A binder for this site on the pseudo response regulator from Suillus faced a mixed chemical problem. Leucines, isoleucine, prolines and a tryptophan offered greasy surface to cover, but among them lay charged side chains and backbone groups that are costly to bury without a partner.

The target sequence: MPRLNPQDLTSALISALEPNTVSPVSAPNGVVFDILLAEDNTVSQALAVKILEKYGHTVEITENGSLAVEAFKARVQVNKPFDIILMDVSMPFMGGMEATQLIRAYEIHEGLLPTPIIALTAHAMIGDRERCLQAGMDDHITKPLRRGELLNSINNLAGWRAQLAQQHLHHRPPAFMTT

The starting design, a 69-residue minibinder with three helices: SPPFSELRVYLILRRWAAAFKAQHAGDPDRAEKFREFEREVMRRLDGRASPEQREFIELLFRYFAAAMQ

Folding the sequences together gives this model.
Amino acid sequence: MPRLNPQDLTSALISALEPNTVSPVSAPNGVVFDILLAEDNTVSQALAVKILEKYGHTVEITENGSLAVEAFKARVQVNKPFDIILMDVSMPFMGGMEATQLIRAYEIHEGLLPTPIIALTAHAMIGDRERCLQAGMDDHITKPLRRGELLNSINNLAGWRAQLAQQHLHHRPPAFMTT
Amino acid sequence: SPPFSELRVYLILRRWAAAFKAQHAGDPDRAEKFREFEREVMRRLDGRASPEQREFIELLFRYFAAAMQ
């Protein structure tokens, strides 16, 4: 493989630093995110997959919070962690808030940087944002998912920097990078 | 202040750091080469990123550099 070029990374970083960026229909430089979607409703699954795949992303689906936690851990163990988690709050067996708490505990225990988690909610209730943030989620989106809202959430995860600074400056490197 | 995509910056650096580690597997100078790579990237960002943005990117580079040892 050719040596990684500092100019190419610099260009990618400059593009990511621009505020209020109009998302390209497809990323010209081939940035594809591996996304975990935890959602039990098949119509919501199909809509989210259609949006995300249109932009070139790969999506793995789980139908409840317990399966989402298992999929997350499995990917960490083989050094192929998800880039983003879309977590429905209301799912049978284990909901999104409990699943998020388990993922955050696993990340802290393993010395991992937090994976971005975006809550999916049926409606914006008073206090829902605060409850999602206290559970460890980074943002929330009201269903049904819309292209603009999803892409804006990816670009504008307020609080992720603060979470990173508080949890991981004193930790060992991520496990997925030790081999 | 207007948000920049800290998440997108993190994901980009994470993918590049993982690729760098894999491309230099078994290289005893990998950590030094990664710091040289960081310096070139930071130099090219001069005047193109705010001091706050540069500080954030340097923090991420320091975090990922520990994985290169």

All structures and binding effects described here were computed, and none was measured. Each round altered the best design so far, called the reference.

## Round 1: R44A

R44A left predicted affinity about the same, so the start remained the reference. On the binder's second helix, arginine had lain against target P6, Q7 and T10, whereas alanine reached only T10. The long side chain apparently contributed little in this pose.

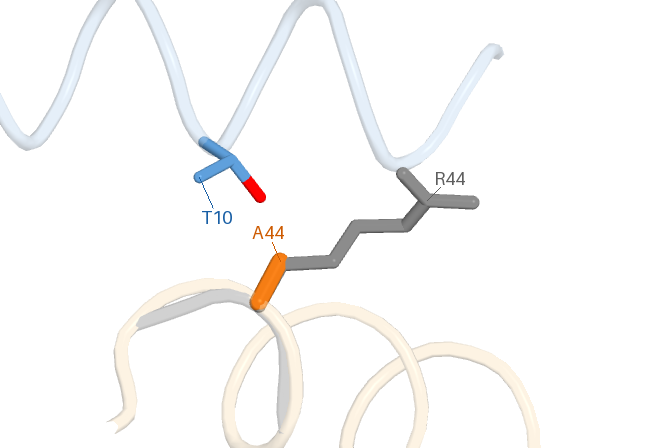
R44A near target T10, with the old binder laid onto the new pose; in all close-ups the old side chain is gray, the new one orange and target residues blue. Each close-up shows one of several predicted models, with close polar atoms joined by dashes; the text goes by what most predictions agree on, which may be fewer bonds.

## Round 2: P3S

Computed binding held level with P3S, and the swap was dropped. Neither proline nor serine made lasting target contact from the binder's opening loop.

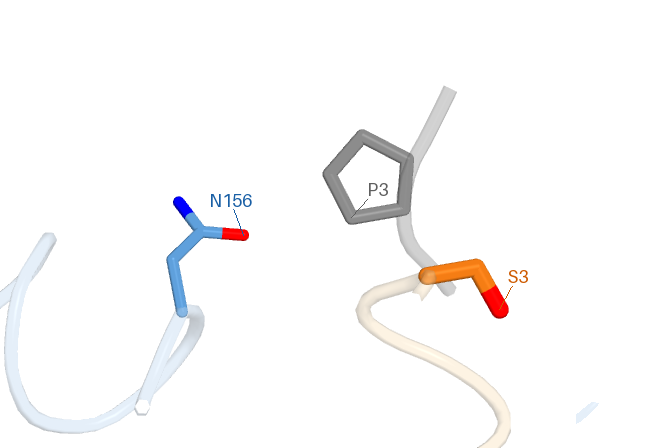
P3S, shown with target N156.

## Round 3: S5D and E52M

With S5D and E52M, predicted affinity increased sharply, giving a new reference. Loop position 5 only grazed target A16 either way. In the third helix, E52 had made no lasting contact, but methionine settled against target P116, D138, W160 and R161, its backbone hydrogen-bonding to D138.

The pose shifted too: binder P2, F4 and E6 gained contact with target W160, while E6 lost its salt bridge to target R161. A flexible, uncharged side chain plausibly suited the tryptophan and neighboring acid better than glutamate, though neither swap was tested alone.

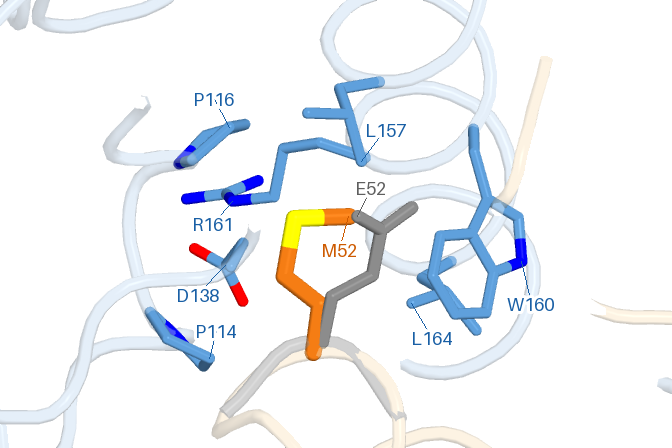
E52M among target P116, D138, W160 and R161, with the old binder laid onto the new pose.

## Round 4: W16Y and E55M

W16Y with E55M raised computed binding, and both were carried forward. In the first helix, tyrosine kept tryptophan's contacts with target D8 and L9 but not L4. In the third, methionine retained glutamate's contacts with target L113 and P114 and added R161, L164 and A165. Covering this largely nonpolar patch may have helped, but the credit belonged to the pair.

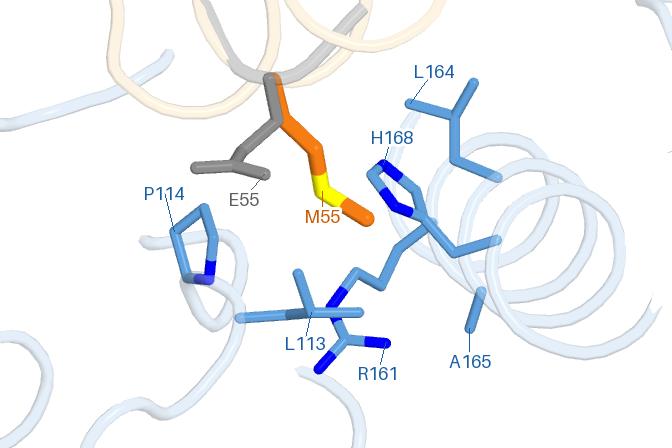
E55M beside target L113, P114, R161, L164 and A165.

## Round 5: V9M and V41F

The variant carrying V9M and V41F scored far below the reference in predicted binding. Methionine pressed on target L13, A16 and L17, which valine had only brushed. Phenylalanine left target P6 for T10 and L13 while keeping L9, and binder L45 lost its hold on T10 and L13. The added bulk may have crowded out existing packing.

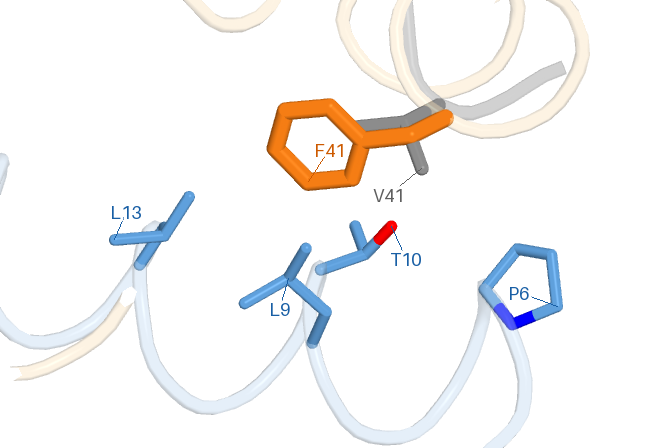
V41F facing target P6, L9, T10 and L13.

## Round 6: F4H and L59M

Computed binding went down steeply with F4H and L59M. Binder F4 had rested against target L17 and W160, and the more polar histidine held neither. In the third helix, methionine preserved leucine's contacts with target Q167 and P174, making the lost hydrophobic contact at position 4 the likelier cause.

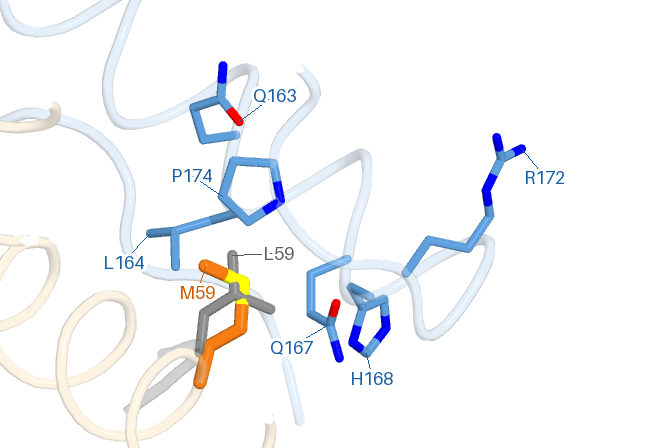
L59M near target Q167 and P174.

## Round 7: R48Y and M52W

R48Y and M52W together decreased predicted affinity greatly. In the reference, binder loop residue R48 touched target I14, and M52 lay among P116, D138, W160 and R161. The variant could not be placed reliably, so its contacts were unknown. Tryptophan may have been too bulky for methionine's niche, but the tyrosine could also have been responsible.

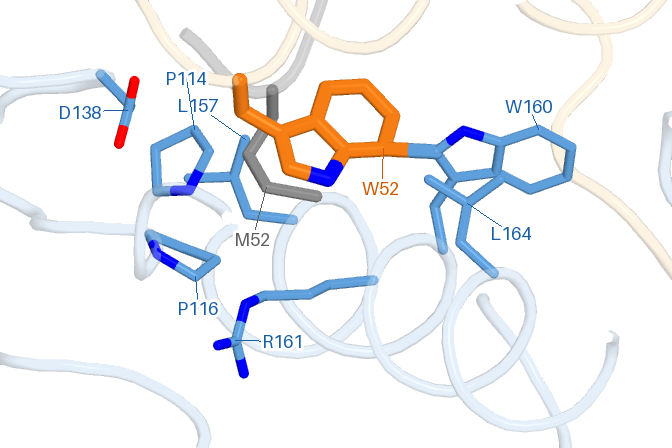
M52W with target P116, D138, W160 and R161.

## Round 8: F61Y

F61Y increased predicted affinity and became the reference. Both rings at this third-helix position merely skimmed target L9, so direct contacts did not explain the gain. Elsewhere, binder Y63 formed hydrogen bonds to the backbone of target H171 and R172, and some packing was rearranged. The added hydroxyl may have acted indirectly by adjusting how the helix sat.

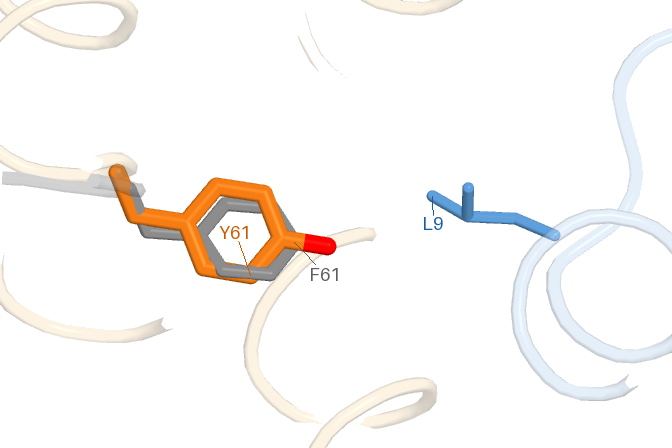
F61Y near target L9.

## Round 9: F4V and P51D

F4V combined with P51D sent computed binding far down, and no trustworthy pose emerged. Binder F4 had covered target L17 and W160, while P51, early in the third helix, had fitted against R104, P114 and G136. Valine may have been too short, or aspartate poorly suited to a spot near target D138.

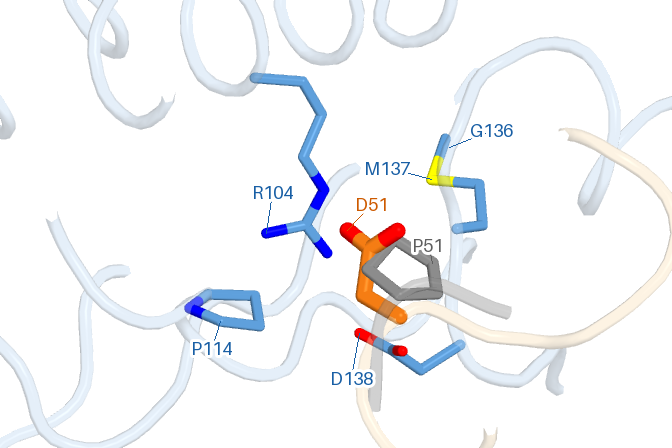
P51D near target R104, P114, G136 and D138, with the variant laid onto the earlier design's pose.

## Round 10: F4W and L11R

Predicted affinity was essentially unchanged by F4W and L11R, so the reference stayed. Tryptophan met target L17 and W160 just as phenylalanine had, suggesting that either large aromatic could serve. Binder position 11 had no persistent contact as leucine or arginine.

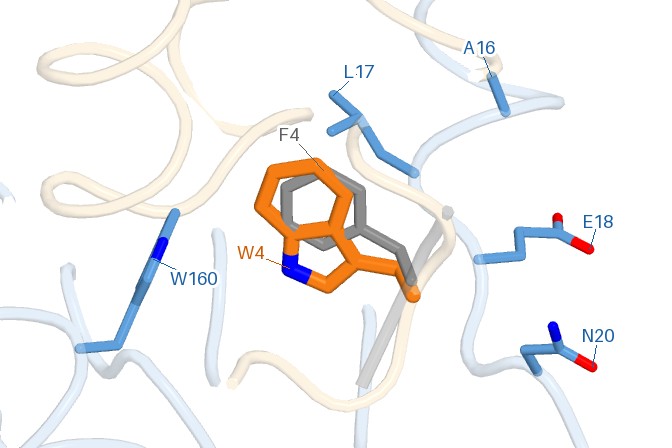
F4W beside target L17 and W160.

## Round 11: R44S and P51L

R44S with P51L brought a large decrease in predicted affinity. Serine kept target T10 and hydrogen-bonded to Q7, but gave up arginine's contact with P6. Leucine retained proline's neighbors and gained a backbone hydrogen bond to target D138, while binder S50 lost its bond to that residue. Proline's rigidity may have mattered, since trimming R44 had been tolerated, although that was before the pose shifted.

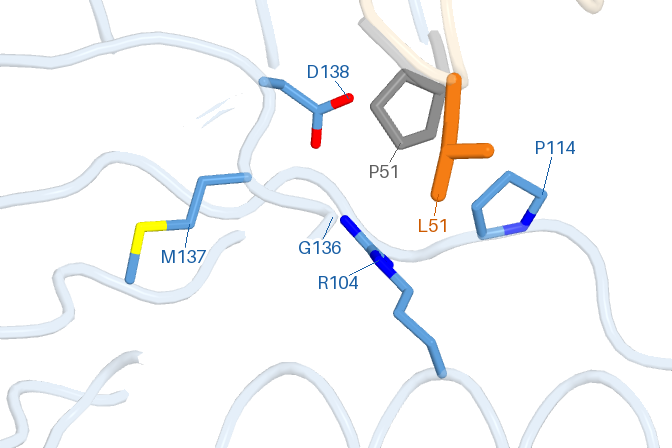
P51L against target R104, P114, G136 and D138.

## Round 12: Q53I

Q53I scored well below the reference, a large drop in predicted binding. From the third helix, glutamine had both touched target L17 and hydrogen-bonded to its backbone. Isoleucine kept the touch and added W160, but its side chain could not form the bond, perhaps leaving a polar backbone group unsatisfied.

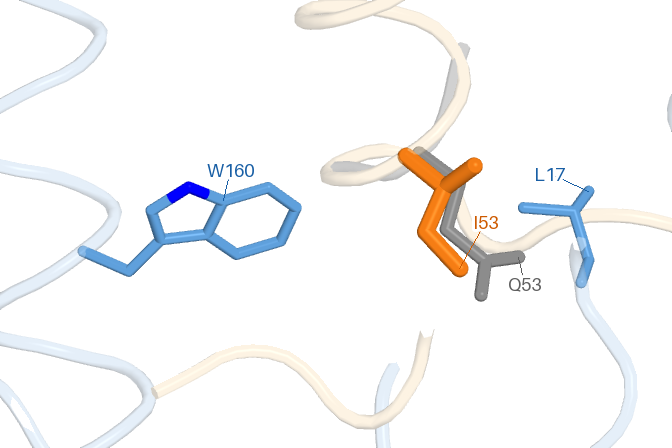
Q53I with target L17 and W160.

## Round 13: F20Y

F20Y made no appreciable difference to computed binding and was not kept. Either ring lay against target L4 from the binder's first helix, and the hydroxyl found no target partner.

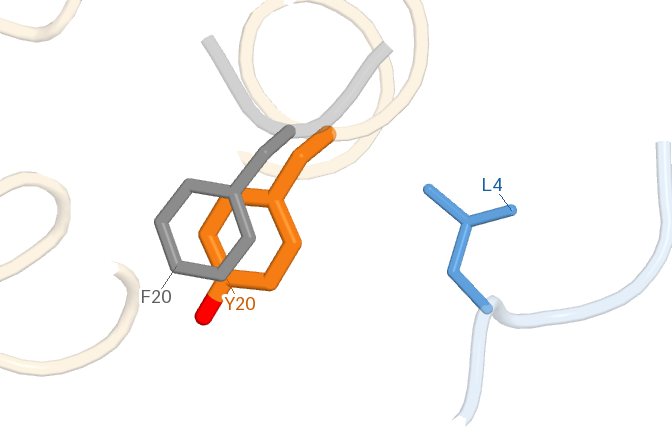
F20Y beside target L4.

## Round 14: Q53M

Predicted affinity decreased heavily with Q53M. Methionine still touched target L17 but lacked glutamine's hydrogen bond, and binder Y63 lost its bonds to target H171 and R172. Since branched and flexible replacements fared alike, the missing amide seemed a better explanation than shape.

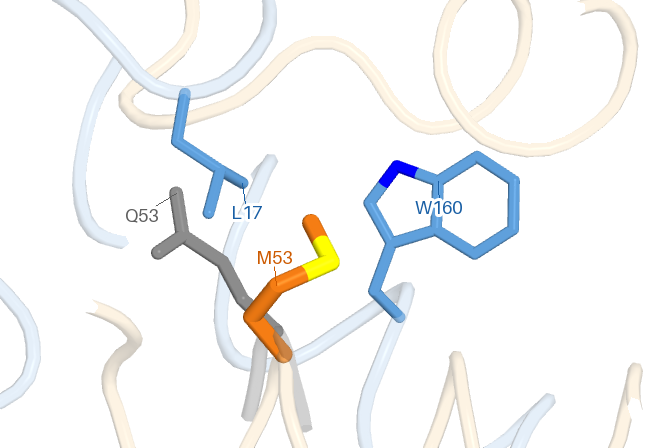
Q53M with target L17 and W160.

## Round 15: V41P and Y61H

V41P and Y61H took computed binding down by a wide margin. Proline kept valine's contacts with target P6 and L9, but binder E40 and R44 both lost P6, as might happen if proline distorted the second helix. Histidine also lost tyrosine's faint contact with L9, so either swap could have contributed.

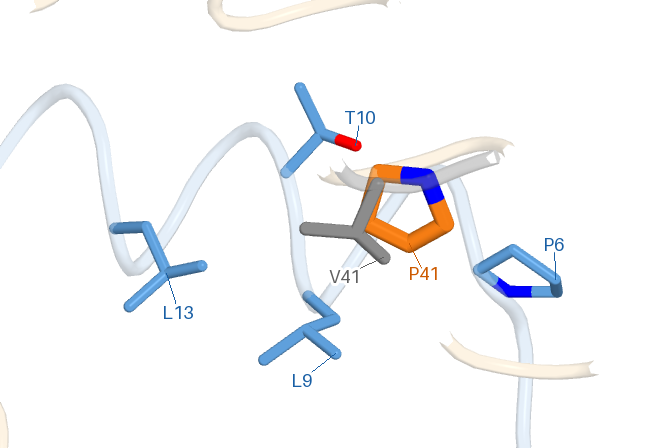
V41P facing target P6, L9, T10 and L13.

## Round 16: I12F

After I12F, predicted affinity was far lower. From the first helix, isoleucine had contacted only target A12, whereas phenylalanine also reached L9 and L13. The contact list alone did not explain the loss, though the ring may have strained a close fit between helices.

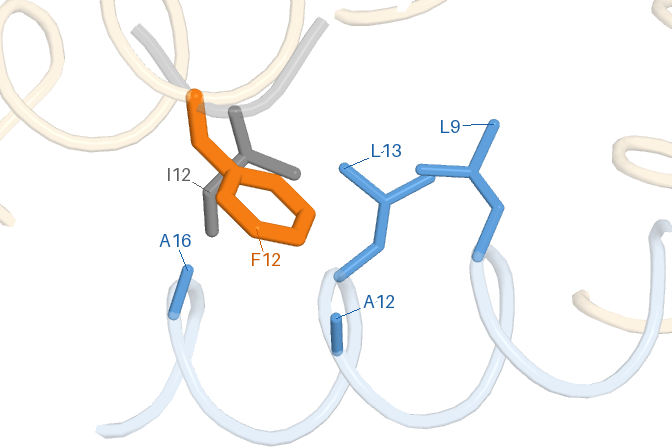
I12F against target L9, A12 and L13.

## Round 17: I12M and Q23Y

I12M with Q23Y also scored far below the reference for predicted binding. Methionine spread beyond target A12 to L9 and L13, as phenylalanine had. Tyrosine kept glutamine's contact with target L4, but binder Y16 lost contact with that leucine. Position 12 again seemed to prefer a compact side chain, although Q23Y could have shared the blame.

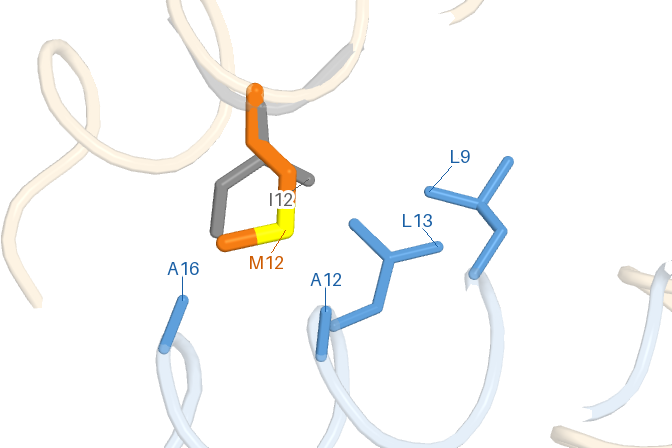
I12M against target L9, A12 and L13.

## What the target wants

The best design came from round 8 and carried S5D, W16Y, E52M, E55M and F61Y. Its predicted affinity was far above the start's, and its interface was modelled with confidence.

The final sequence: SPPFDELRVYLILRRYAAAFKAQHAGDPDRAEKFREFEREVMRRLDGRASPMQRMFIELLYRYFAAAMQ

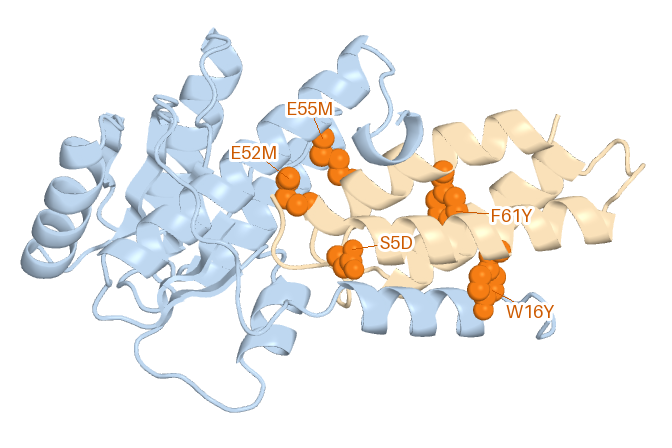
The whole final complex, with the target pale blue, the binder pale orange and side chains that differ from the start as orange spheres.

The predictions favored a binder that gripped both the target's N-terminal helix and the surface around W160. Against that helix, they favored compact hydrophobic residues at binder positions 9, 12 and 41, and glutamine at 53 to bond with the backbone of target L17. A large aromatic at binder position 4 bridged target L17 and W160.

Along the binder's third helix, the preferred combination was proline at 51, methionines at 52 and 55 over the target's W160 and L164 region, and tyrosine at 61, with Y63 bonding to target backbone. Much of this evidence came from paired swaps.

The predictions argued against extra bulk facing the target's N-terminal helix, proline within the binder's second helix, a small or polar residue at binder position 4, and trading the Q53 hydrogen bond for more hydrophobic contact.